# Sequence changes in a nanobody modelled against a small secreted protein from Pezizomycotina

Target, a small secreted protein from Pezizomycotina (possibly one domain of it): MHFMKITAFLFLTSAAGVLAAPTNAIIRRGAARTFAELSISSGTAGNAEAEAKAVFPTPSDLASVSSDDLDTLKTERETAEDAETDGFNPAIDDATDDATKTALQNGKIKNKVLKLTGEVLALKIAQAQGDENADKIAEEQEKLDTNIQLDKEAAGQESQTVDFDGN

Starting nanobody, numbered sequentially along the chain like the target: QVQLVESGGGLVQAGGTLKLSCAASGSISSIYIMAWYRQAPGKQRELVASISSGGTTNYADSVKGRFTISKDNAENTLYLRMNSLKPEDTAVYYCKALRWDGSDINQYWGQGTQVTVSS

The predicted pose of the binder on its target:
């Protein structure tokens, strides 16, 4: 009785290298996000500063930000501004119950933190690239700090966004 | 206009209790958040507690479990019950109100009331 050695044939298939899919970029090249993608206003009040910084992260080298990326940032800031004037303000004016009006006011404050975070970042990038923005940055930072504090006062409350389809 | 008047401050031993009051008057129907702040000597003013018109409360970590914010809507009065007081709670305590003005928010402050906690 001959013992037959079973040789395992290892079939090596060449696998093309799997490129890791890029994670969702914090600053998107080429296409501005919609208000629905940008908005931090839905959910709970009290964390708008951190939420806005996640939407508009500070680049490690402001001087190296491309003109296309800066233009996208400015467009996204304008989208948040337009959502305030054409979305939040009319919705607050139309609300008839105090709970809905409060949730929309909380959402408006979070949206102002978002907008002002984007604006201060855009001014800082432009300053790193040669603009003289120190006074404007200080002015907008004061507005940003005010709205961050208003958001903290509302911590734990419901916050609502608006349906806004502007760019 | 909104006027806010604080009362109930004073000198208390460590471990003691105080109850602060803030009477609101004027255009108060659209106040949607009221808060207590405090400012110790040489420090920045800090949020202590807030309450919404719907009764949602928020507290600074340093006062959680010791302080209770409450509101009497019939008397238009905000309260801060402070238990287990520490020397570190020594400050001027300020009442704040947020009022709707259309789609904008107006902020109003009281003059403050002194709380001193002796060891």
């Amino acid at each position: 009785m001959h013992f037959m050695k079973i040789t395992a044939f290892l079939f090596l298939t060449s696998a093309a290298g799997v490129l890791a899919a890029p994670t969702n970029a914090i600053i998107r090249r080429g296409a501005a996000r919609t208000f629905a993608e940008l908005s931090i206003s839905s959910g709970t009040a009290g964390n708008a500063e951190a939420e806005a910084k996640a939407v508009f992260p500070t680049p490690s080298d402001l001087a190296s930000v491309s003109s296309d990326d800066l233009d996208t940032l400015k467009t996204e800031r304008e989208t948040a501004e337009d959502a305030e004037t054409d979305g939040f303000n009319p919705a607050i004016d139309d609300a008839t119950d105090d709970a809905t009006k409060t949730a929309l006011q909380n959402g408006k404050i979070k949206n102002k933190v978002l907008k002002l975070t984007g604006e201060v970042l855009a001014l800082k990038i432009a300053q790193a690239q040669g603009d003289e923005n120190a006074d404007k940055i200080a002015e907008e930072q004061e507005k940003l700090d005010t709205n961050i504090q208003l958001d903290k006062e509302a911590a734990g409350q419901e916050s609502q966004t608006v349906d806004f389809d502007g760019n | 206009q909104v006027q806010l008047v604080e009362s109930g401050g004073g000198l208390v031993q460590a471990g003691g209790t105080l109850k602060l009051s803030c009477a609101a008057s004027g255009s108060i129907s659209s106040i949607y958040i009221m808060a207590w702040y405090r400012q110790a000597p040489g420090k920045q003013r800090e949020l202590v507690a807030s309450i919404s018109s719907g009764g949602t409360t928020n507290y600074a970590d340093s006062v959680k479990g010791r302080f209770t914010i409450s509101k009497d809507n019939a008397e238009n009065t905000l309260y801060l019950r402070m238990n287990s007081l520490k020397p570190e709670d020594t400050a001027v305590y300020y009442c704040k109100a947020l009022r709707w003005d259309g789609s904008d928010i107006n902020q109003y402050w009281g003059q403050g009331t002194q709380v001193t906690v002796s060891s």

Every complex described here was predicted by computation, and each ranking comes from scoring those predicted interfaces; nothing was measured.

## 1. Trial 1: K96→P

The first trial replaced K96 of the binder, in CDR3, with proline, and the variant was far inferior by the score. In the starting model, K96 lay against the target's E153 and formed a salt bridge with it. The variant gave no reliable model of the complex, so its contacts cannot be read. Proline has no charge to offer E153, and losing that ionic partner probably contributed. The starting design remained the parent sequence.

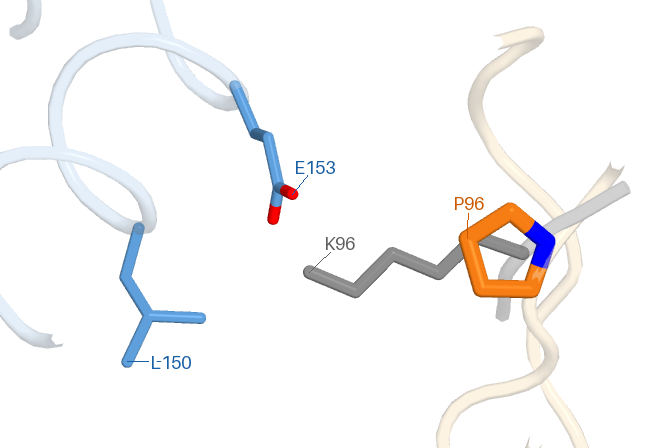
K96→P, with the old side chain in gray, the new one in orange and target residues L150 and E153 in blue; the variant is laid onto the parent pose. In every panel, a dashed line is a polar contact in that particular model; only those that persist from model to model count as bonds in the text.

## 2. Trial 2: L98→F

Also in CDR3, L98 was exchanged for phenylalanine. By the score this swap was far inferior to the parent sequence. L98 had rested on the target's L150, a helical residue, in a contact between two greasy side chains. Phenylalanine is greasy too, so polarity does not account for the drop; its larger aromatic ring may simply be too bulky here. With no trustworthy pose for the variant, that stays a guess. L98 was retained.

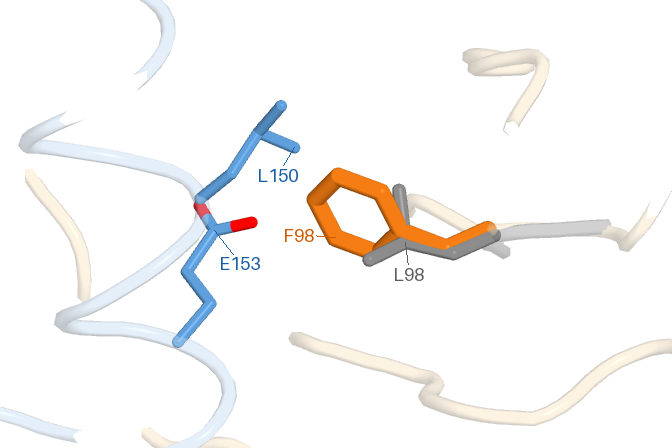
L98→F beside target residues L150 and E153.

## 3. Trial 3: S53→N + T56→Y + N58→D

Three CDR2 swaps were made together, and the result was far inferior by the score. Before the change, T56 packed against Q157 and N58 against A155, both in a loop of the target, while S53 made only a faint contact with T102. No dependable placement was obtained for the triple variant, so the fate of those contacts is unknown. The combination brought in extra bulk at 56 and a negative charge at 58, but nothing here separates the three effects. The parent sequence went forward unchanged.

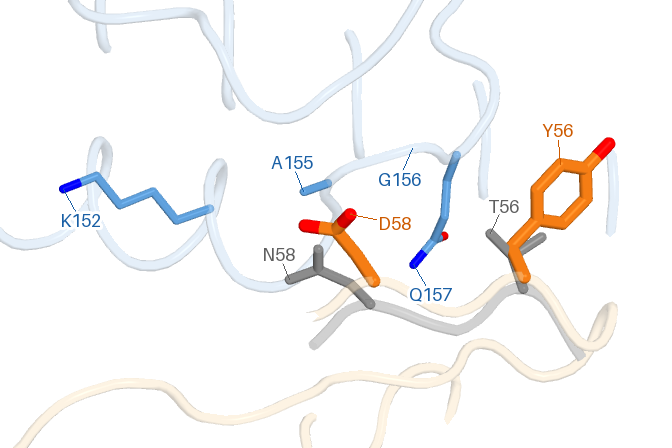
T56→Y and N58→D, two of the three swaps, near target residues K152, A155, G156 and Q157.

## 4. Trial 4: Q107→D

Near the end of CDR3, Q107 became aspartate, which proved inferior by the score. Q107 had packed on the target's L150; D107 kept no lasting contact with the target. Elsewhere, the binder's framework residue L47 picked up packing on K152, but this did not make up the difference. A likely reason is that aspartate is shorter than glutamine and carries a charge, a poor match for a leucine. Glutamine stayed at 107.

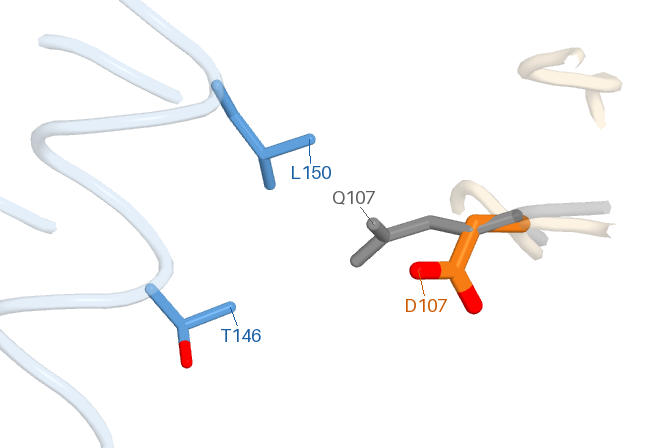
Q107→D near target residues T146 and L150.

## 5. Trial 5: L98→V

This trial returned to position 98 with valine in place of leucine, and the variant was superior by the score. V98 still packed on the target's L150, so the greasy contact survived with a smaller side chain. One contact disappeared elsewhere, the packing of the binder's I105 on I109. Taken with the poor showing of phenylalanine at this position, the result suggests that the site favors a compact hydrophobic residue. V98 was carried forward into the new parent sequence.

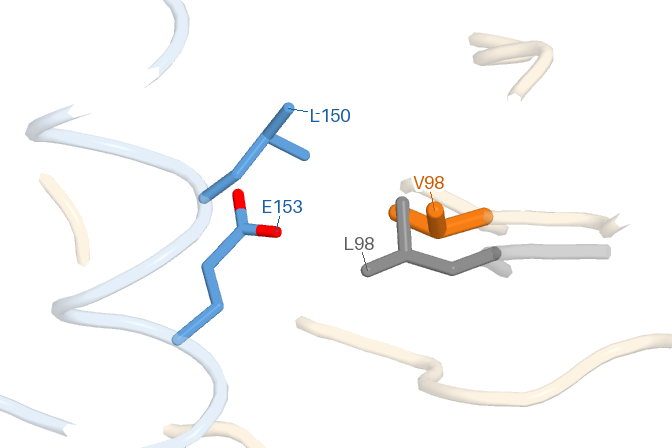
L98→V beside target residues L150 and E153.

## 6. Trial 6: S50→H

In CDR2, S50 was changed to histidine, leaving the design far inferior by the score. The serine side chain had hydrogen-bonded to the backbone of the target's E153 and also packed on that residue. For H50 the model was too uncertain to show what replaced those contacts. Histidine can form hydrogen bonds as well, so the likelier problem is its size, in a spot where a small side chain had lain close to the target. The parent sequence kept S50.

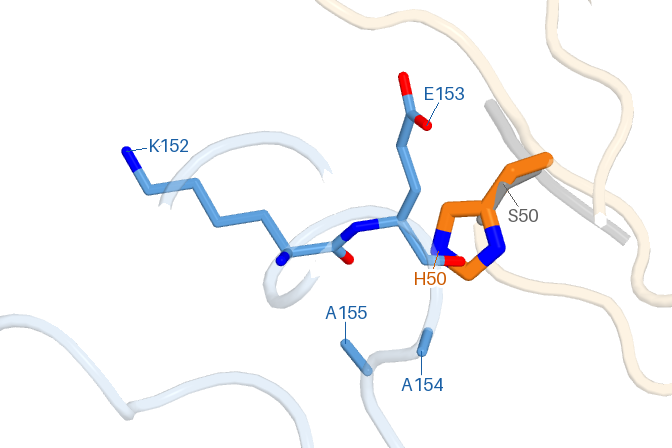
S50→H near target residues K152, E153, A154 and A155.

## 7. Trial 7: Y32→M + S50→I + T57→K

One swap in CDR1 and two in CDR2 were combined here, and the variant was far inferior by the score. In the parent model, Y32 packed on the target's T102 and hydrogen-bonded to N106, S50 held the backbone of E153, and T57 had no lasting contact. The triple variant lacked a credible pose. Neither methionine nor isoleucine has a side chain able to replace the hydrogen bonds of Y32 and S50, which may have contributed, though the trial cannot divide the loss among its swaps. None of the three was adopted.

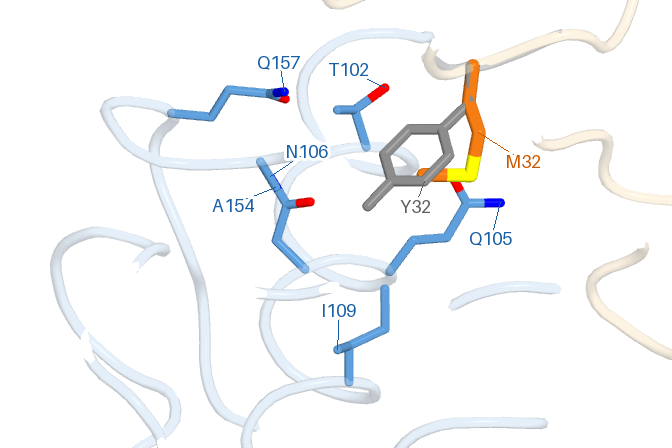
Y32→M, one of the three swaps, laid onto the parent pose near target residues T102, Q105, N106, I109, A154 and Q157.

## 8. Trial 8: S52→H

With histidine replacing S52 in CDR2, the design was inferior by the score. Here the contacts offer little explanation: both S52 and H52 packed on the target's Q157, and the neighboring binder residue N58 even gained a hydrogen bond to the backbone of A155. The added bulk of histidine might carry a cost that a contact list does not reveal. Serine was therefore kept in the parent sequence.

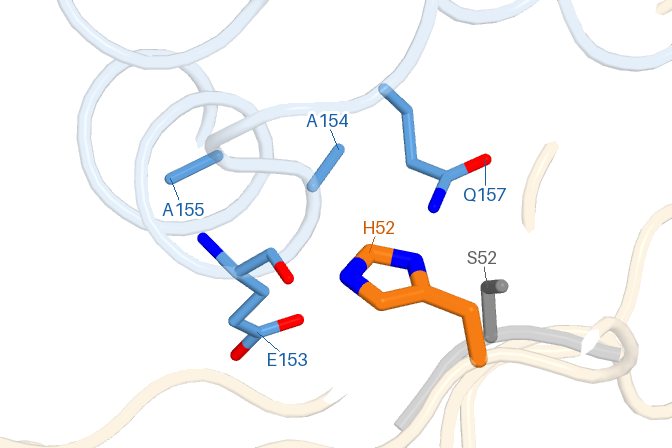
S52→H near target residues E153, A154, A155 and Q157.

## 9. Trial 9: W100→M

W100, in the middle of CDR3, was replaced by methionine, and the score placed the variant as superior. Tryptophan had packed on the target's Q105 and hydrogen-bonded to it. Methionine gave up that hydrogen bond but packed on both K101 and Q105, while the backbone of the binder's S103 gained a hydrogen bond to Q105. A slimmer, flexible side chain may settle more easily on this helical surface than a large aromatic one. M100 joined V98 in the new parent sequence.

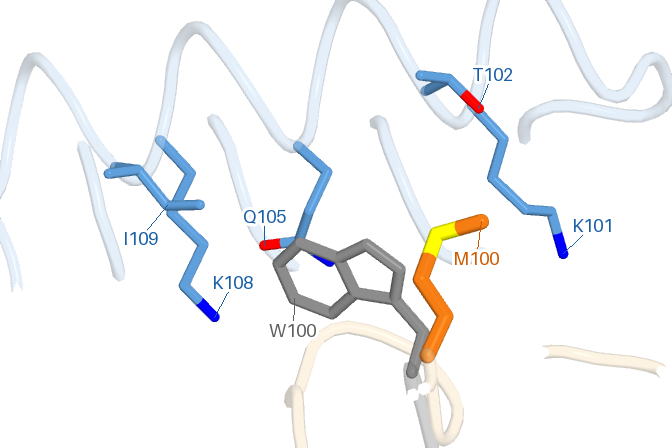
W100→M near target residues K101, T102, Q105, K108 and I109.

## 10. Trial 10: I105→L

Leucine took the place of I105 in CDR3, and the two designs were about level by the score. I105 had packed on the target's Q105 and L150; L105 packed on Q105 and I109 instead. Y32 of the binder also gained a hydrogen bond to N106 and packing on I109. The two side chains are equal in size and both hydrophobic, which fits the lack of any clear difference. With no gain to justify a change, the parent sequence kept I105.

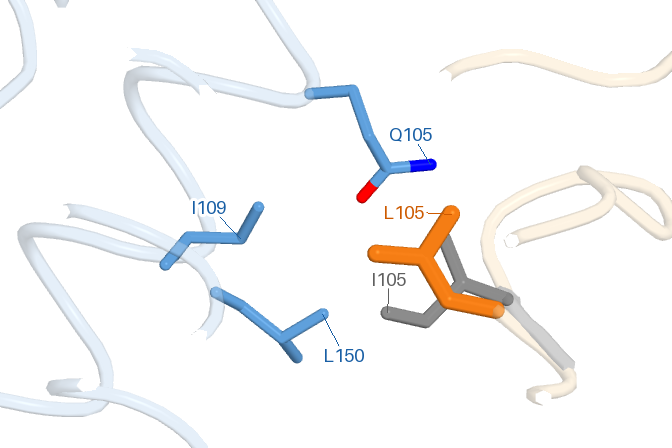
I105→L near target residues Q105, I109 and L150.

## 11. Trial 11: I33→N

In CDR1, I33 was swapped for asparagine, which came out roughly even with the parent sequence by the score. The isoleucine had packed on the target's E153 and A154, whereas N33 formed a hydrogen bond to Q157. Several other contacts vanished: L47 with K152, N58 with the backbone of K152, and M100 with Q105. The new polar contact may have offset those losses, since asparagine and glutamine pair readily. I33 nevertheless remained in the parent sequence.

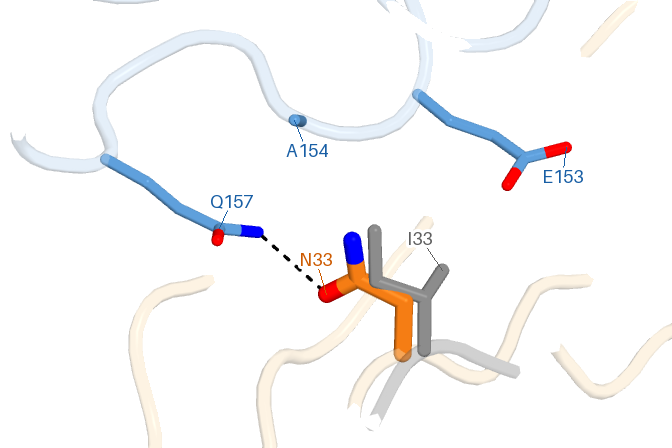
I33→N near target residues E153, A154 and Q157.

## 12. Trial 12: S103→N

At S103 in CDR3, a change to asparagine was inferior by the score. The serine had packed on the target's N89 and I92, and its backbone had hydrogen-bonded to D93, Q105 and K108. N103 kept only weak touches to N89 and K108. The neighboring D104 lost its salt bridge with K108, and L47 and N58 lost their contacts with K152. The larger asparagine side chain perhaps prevents the loop from sitting as closely as it does with serine. S103 was retained.

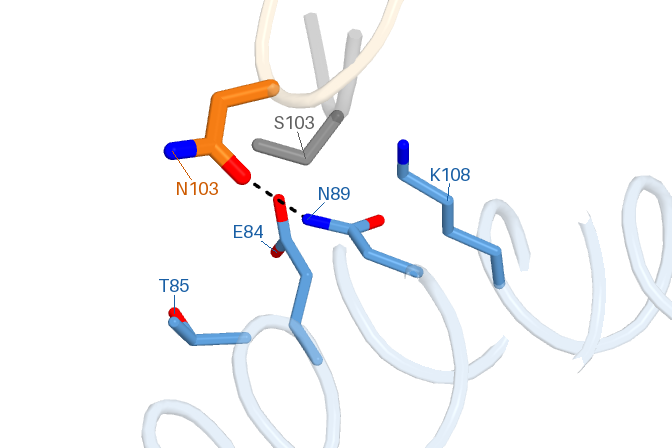
S103→N near target residues E84, T85, N89 and K108, with the old binder laid onto the new pose.

## 13. Trial 13: D104→E

Next door in CDR3, D104 was lengthened to glutamate, and the score showed no real difference. Both acids formed a salt bridge with the target's K108. The shared negative charge is the probable reason for the similar result, as the extra length of glutamate neither broke the pairing nor brought a new contact. Aspartate stayed in the parent sequence.

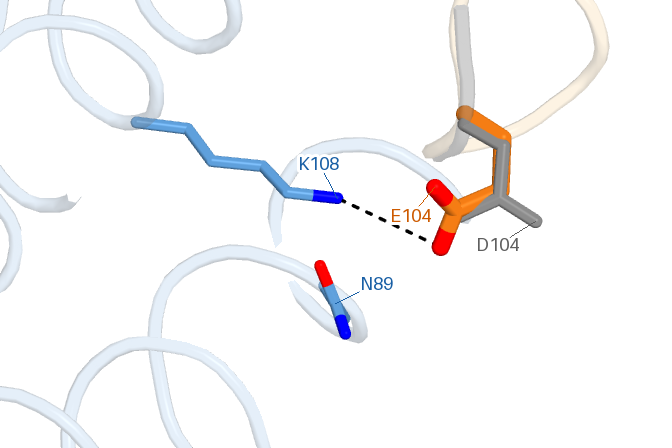
D104→E near target residues N89 and K108.

## 14. Trial 14: Y32→T + I33→M + T56→V

Two CDR1 swaps and one in CDR2 were tested together, and the variant was far inferior by the score. Y32 had packed on the target's T102 and Q105, but T32 only grazed Q105. M33 still packed on E153 and A154, as I33 had, and V56 still packed on Q157, as T56 had. Contacts of L47 and N58 with K152 were lost, along with that of S52 with Q157; G102 and I105 of the binder gained contacts with K108 and K112. The shrinkage of the tyrosine is the most visible change at the swapped positions and may matter most, but it was not tested alone. The parent sequence was unchanged.

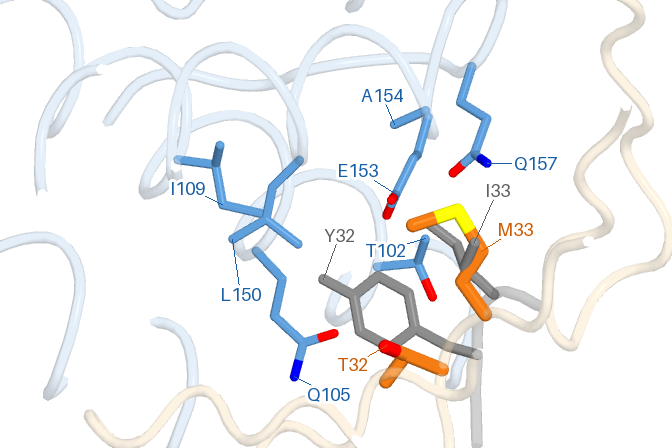
Y32→T and I33→M near target residues T102, Q105, I109, L150, E153, A154 and Q157.

## 15. Trial 15: I105→Q

Position 105 was revisited with glutamine, and this swap was far inferior by the score. Q105 of the binder hydrogen-bonded to Q105 of the target and packed on that residue and I109, while I105 had packed on the target's Q105 and L150. Two neighboring contacts were lost: the S103 backbone hydrogen bond to the target's Q105, and the D104 salt bridge with K108. A polar side chain is probably a poor substitute beside I109 and L150, even with a new hydrogen bond. Isoleucine was kept.

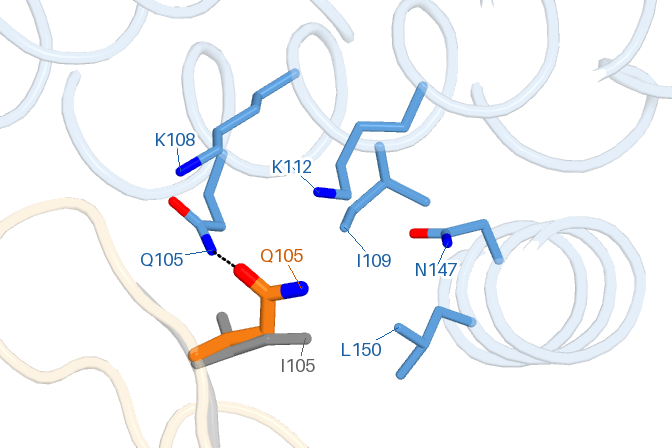
I105→Q near target residues Q105, K108, I109, K112, N147 and L150.

## 16. Trial 16: I33→N + S52→G + N58→Y

This trial joined one CDR1 swap to two in CDR2, and the combination was superior by the score. N33 again hydrogen-bonded to the target's Q157 in place of packing on E153 and A154. G52 made only slight contact with Q157, where S52 had packed. Y58 kept the packing on A155 but gave up the hydrogen bond that N58 had made to the backbone of K152. Because I33→N alone had been about level, the gain probably depends on S52→G, N58→Y or the combination, and the trial does not say which. All three swaps entered the new parent sequence.

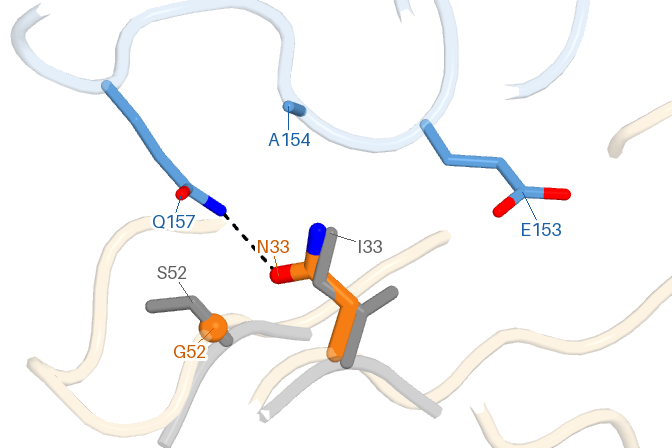
I33→N and S52→G near target residues E153, A154 and Q157.

## 17. Trial 17: I105→L

I105→L was repeated in the updated parent sequence, and again the two were about equal by the score. The contacts shifted as before, from the target's Q105 and L150 to Q105 and I109. Either hydrophobic side chain seems acceptable here, presumably because they match in size and greasiness. I105 was kept.

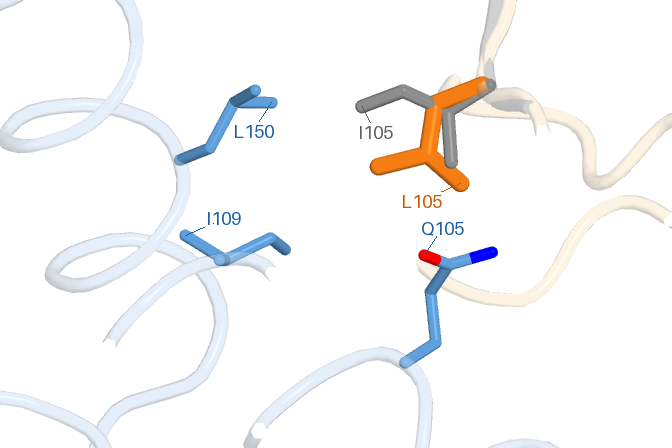
I105→L near target residues Q105, I109 and L150.

## Final design

The best design overall was the parent sequence formed in trial 16, carrying I33→N, S52→G, N58→Y, L98→V and W100→M. It was far superior to the starting nanobody by the score, and its interface was modelled with confidence. Whether it binds in reality is unknown.

Final nanobody: QVQLVESGGGLVQAGGTLKLSCAASGSISSIYNMAWYRQAPGKQRELVASIGSGGTTYYADSVKGRFTISKDNAENTLYLRMNSLKPEDTAVYYCKAVRMDGSDINQYWGQGTQVTVSS

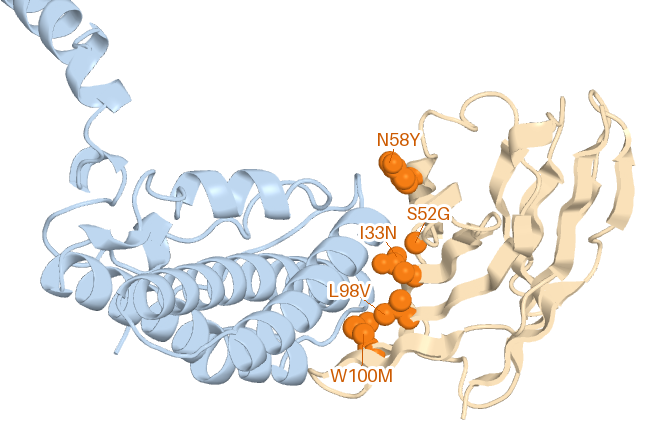
The whole final complex, with the target in pale blue, the binder in pale orange and the side chains that differ from the start as orange spheres.

## What this target wants from a binder

The predictions favor a CDR3 that sets compact, greasy side chains against the target's helices. At 98, valine facing L150 was preferred to leucine, and phenylalanine did badly. At 105, isoleucine and leucine were interchangeable near Q105, I109 and L150, but glutamine was not tolerated. Methionine at 100 outranked tryptophan over K101 and Q105. At 107, glutamine was favored over aspartate beside L150.

Charge should complement the target. The results favor a positive residue at 96 facing E153, although only proline was tried in its place, and a negative one at 104 facing K108, where aspartate and glutamate were equivalent. Between them, S103 is best left small, as asparagine cost many contacts.

In CDR2, serine at 50 appears valuable for its contact with E153: histidine alone failed there, and isoleucine failed within a group. Histidine was also unfavorable at 52, while glycine was accepted as part of a successful combination. Tyrosine at 58 came from that same combination, so its own share is unproven, as is the harm from aspartate at 58 in an earlier group.

In CDR1, asparagine at 33 was neutral alone and present in the best design. Keeping tyrosine at 32 is the cautious choice, since both groups that removed it fell far behind, though neither isolated its role. Overall, the predictions advise against bulk at 50, 52 and 98, polar replacements at 105, and loss of the charges facing E153 and K108.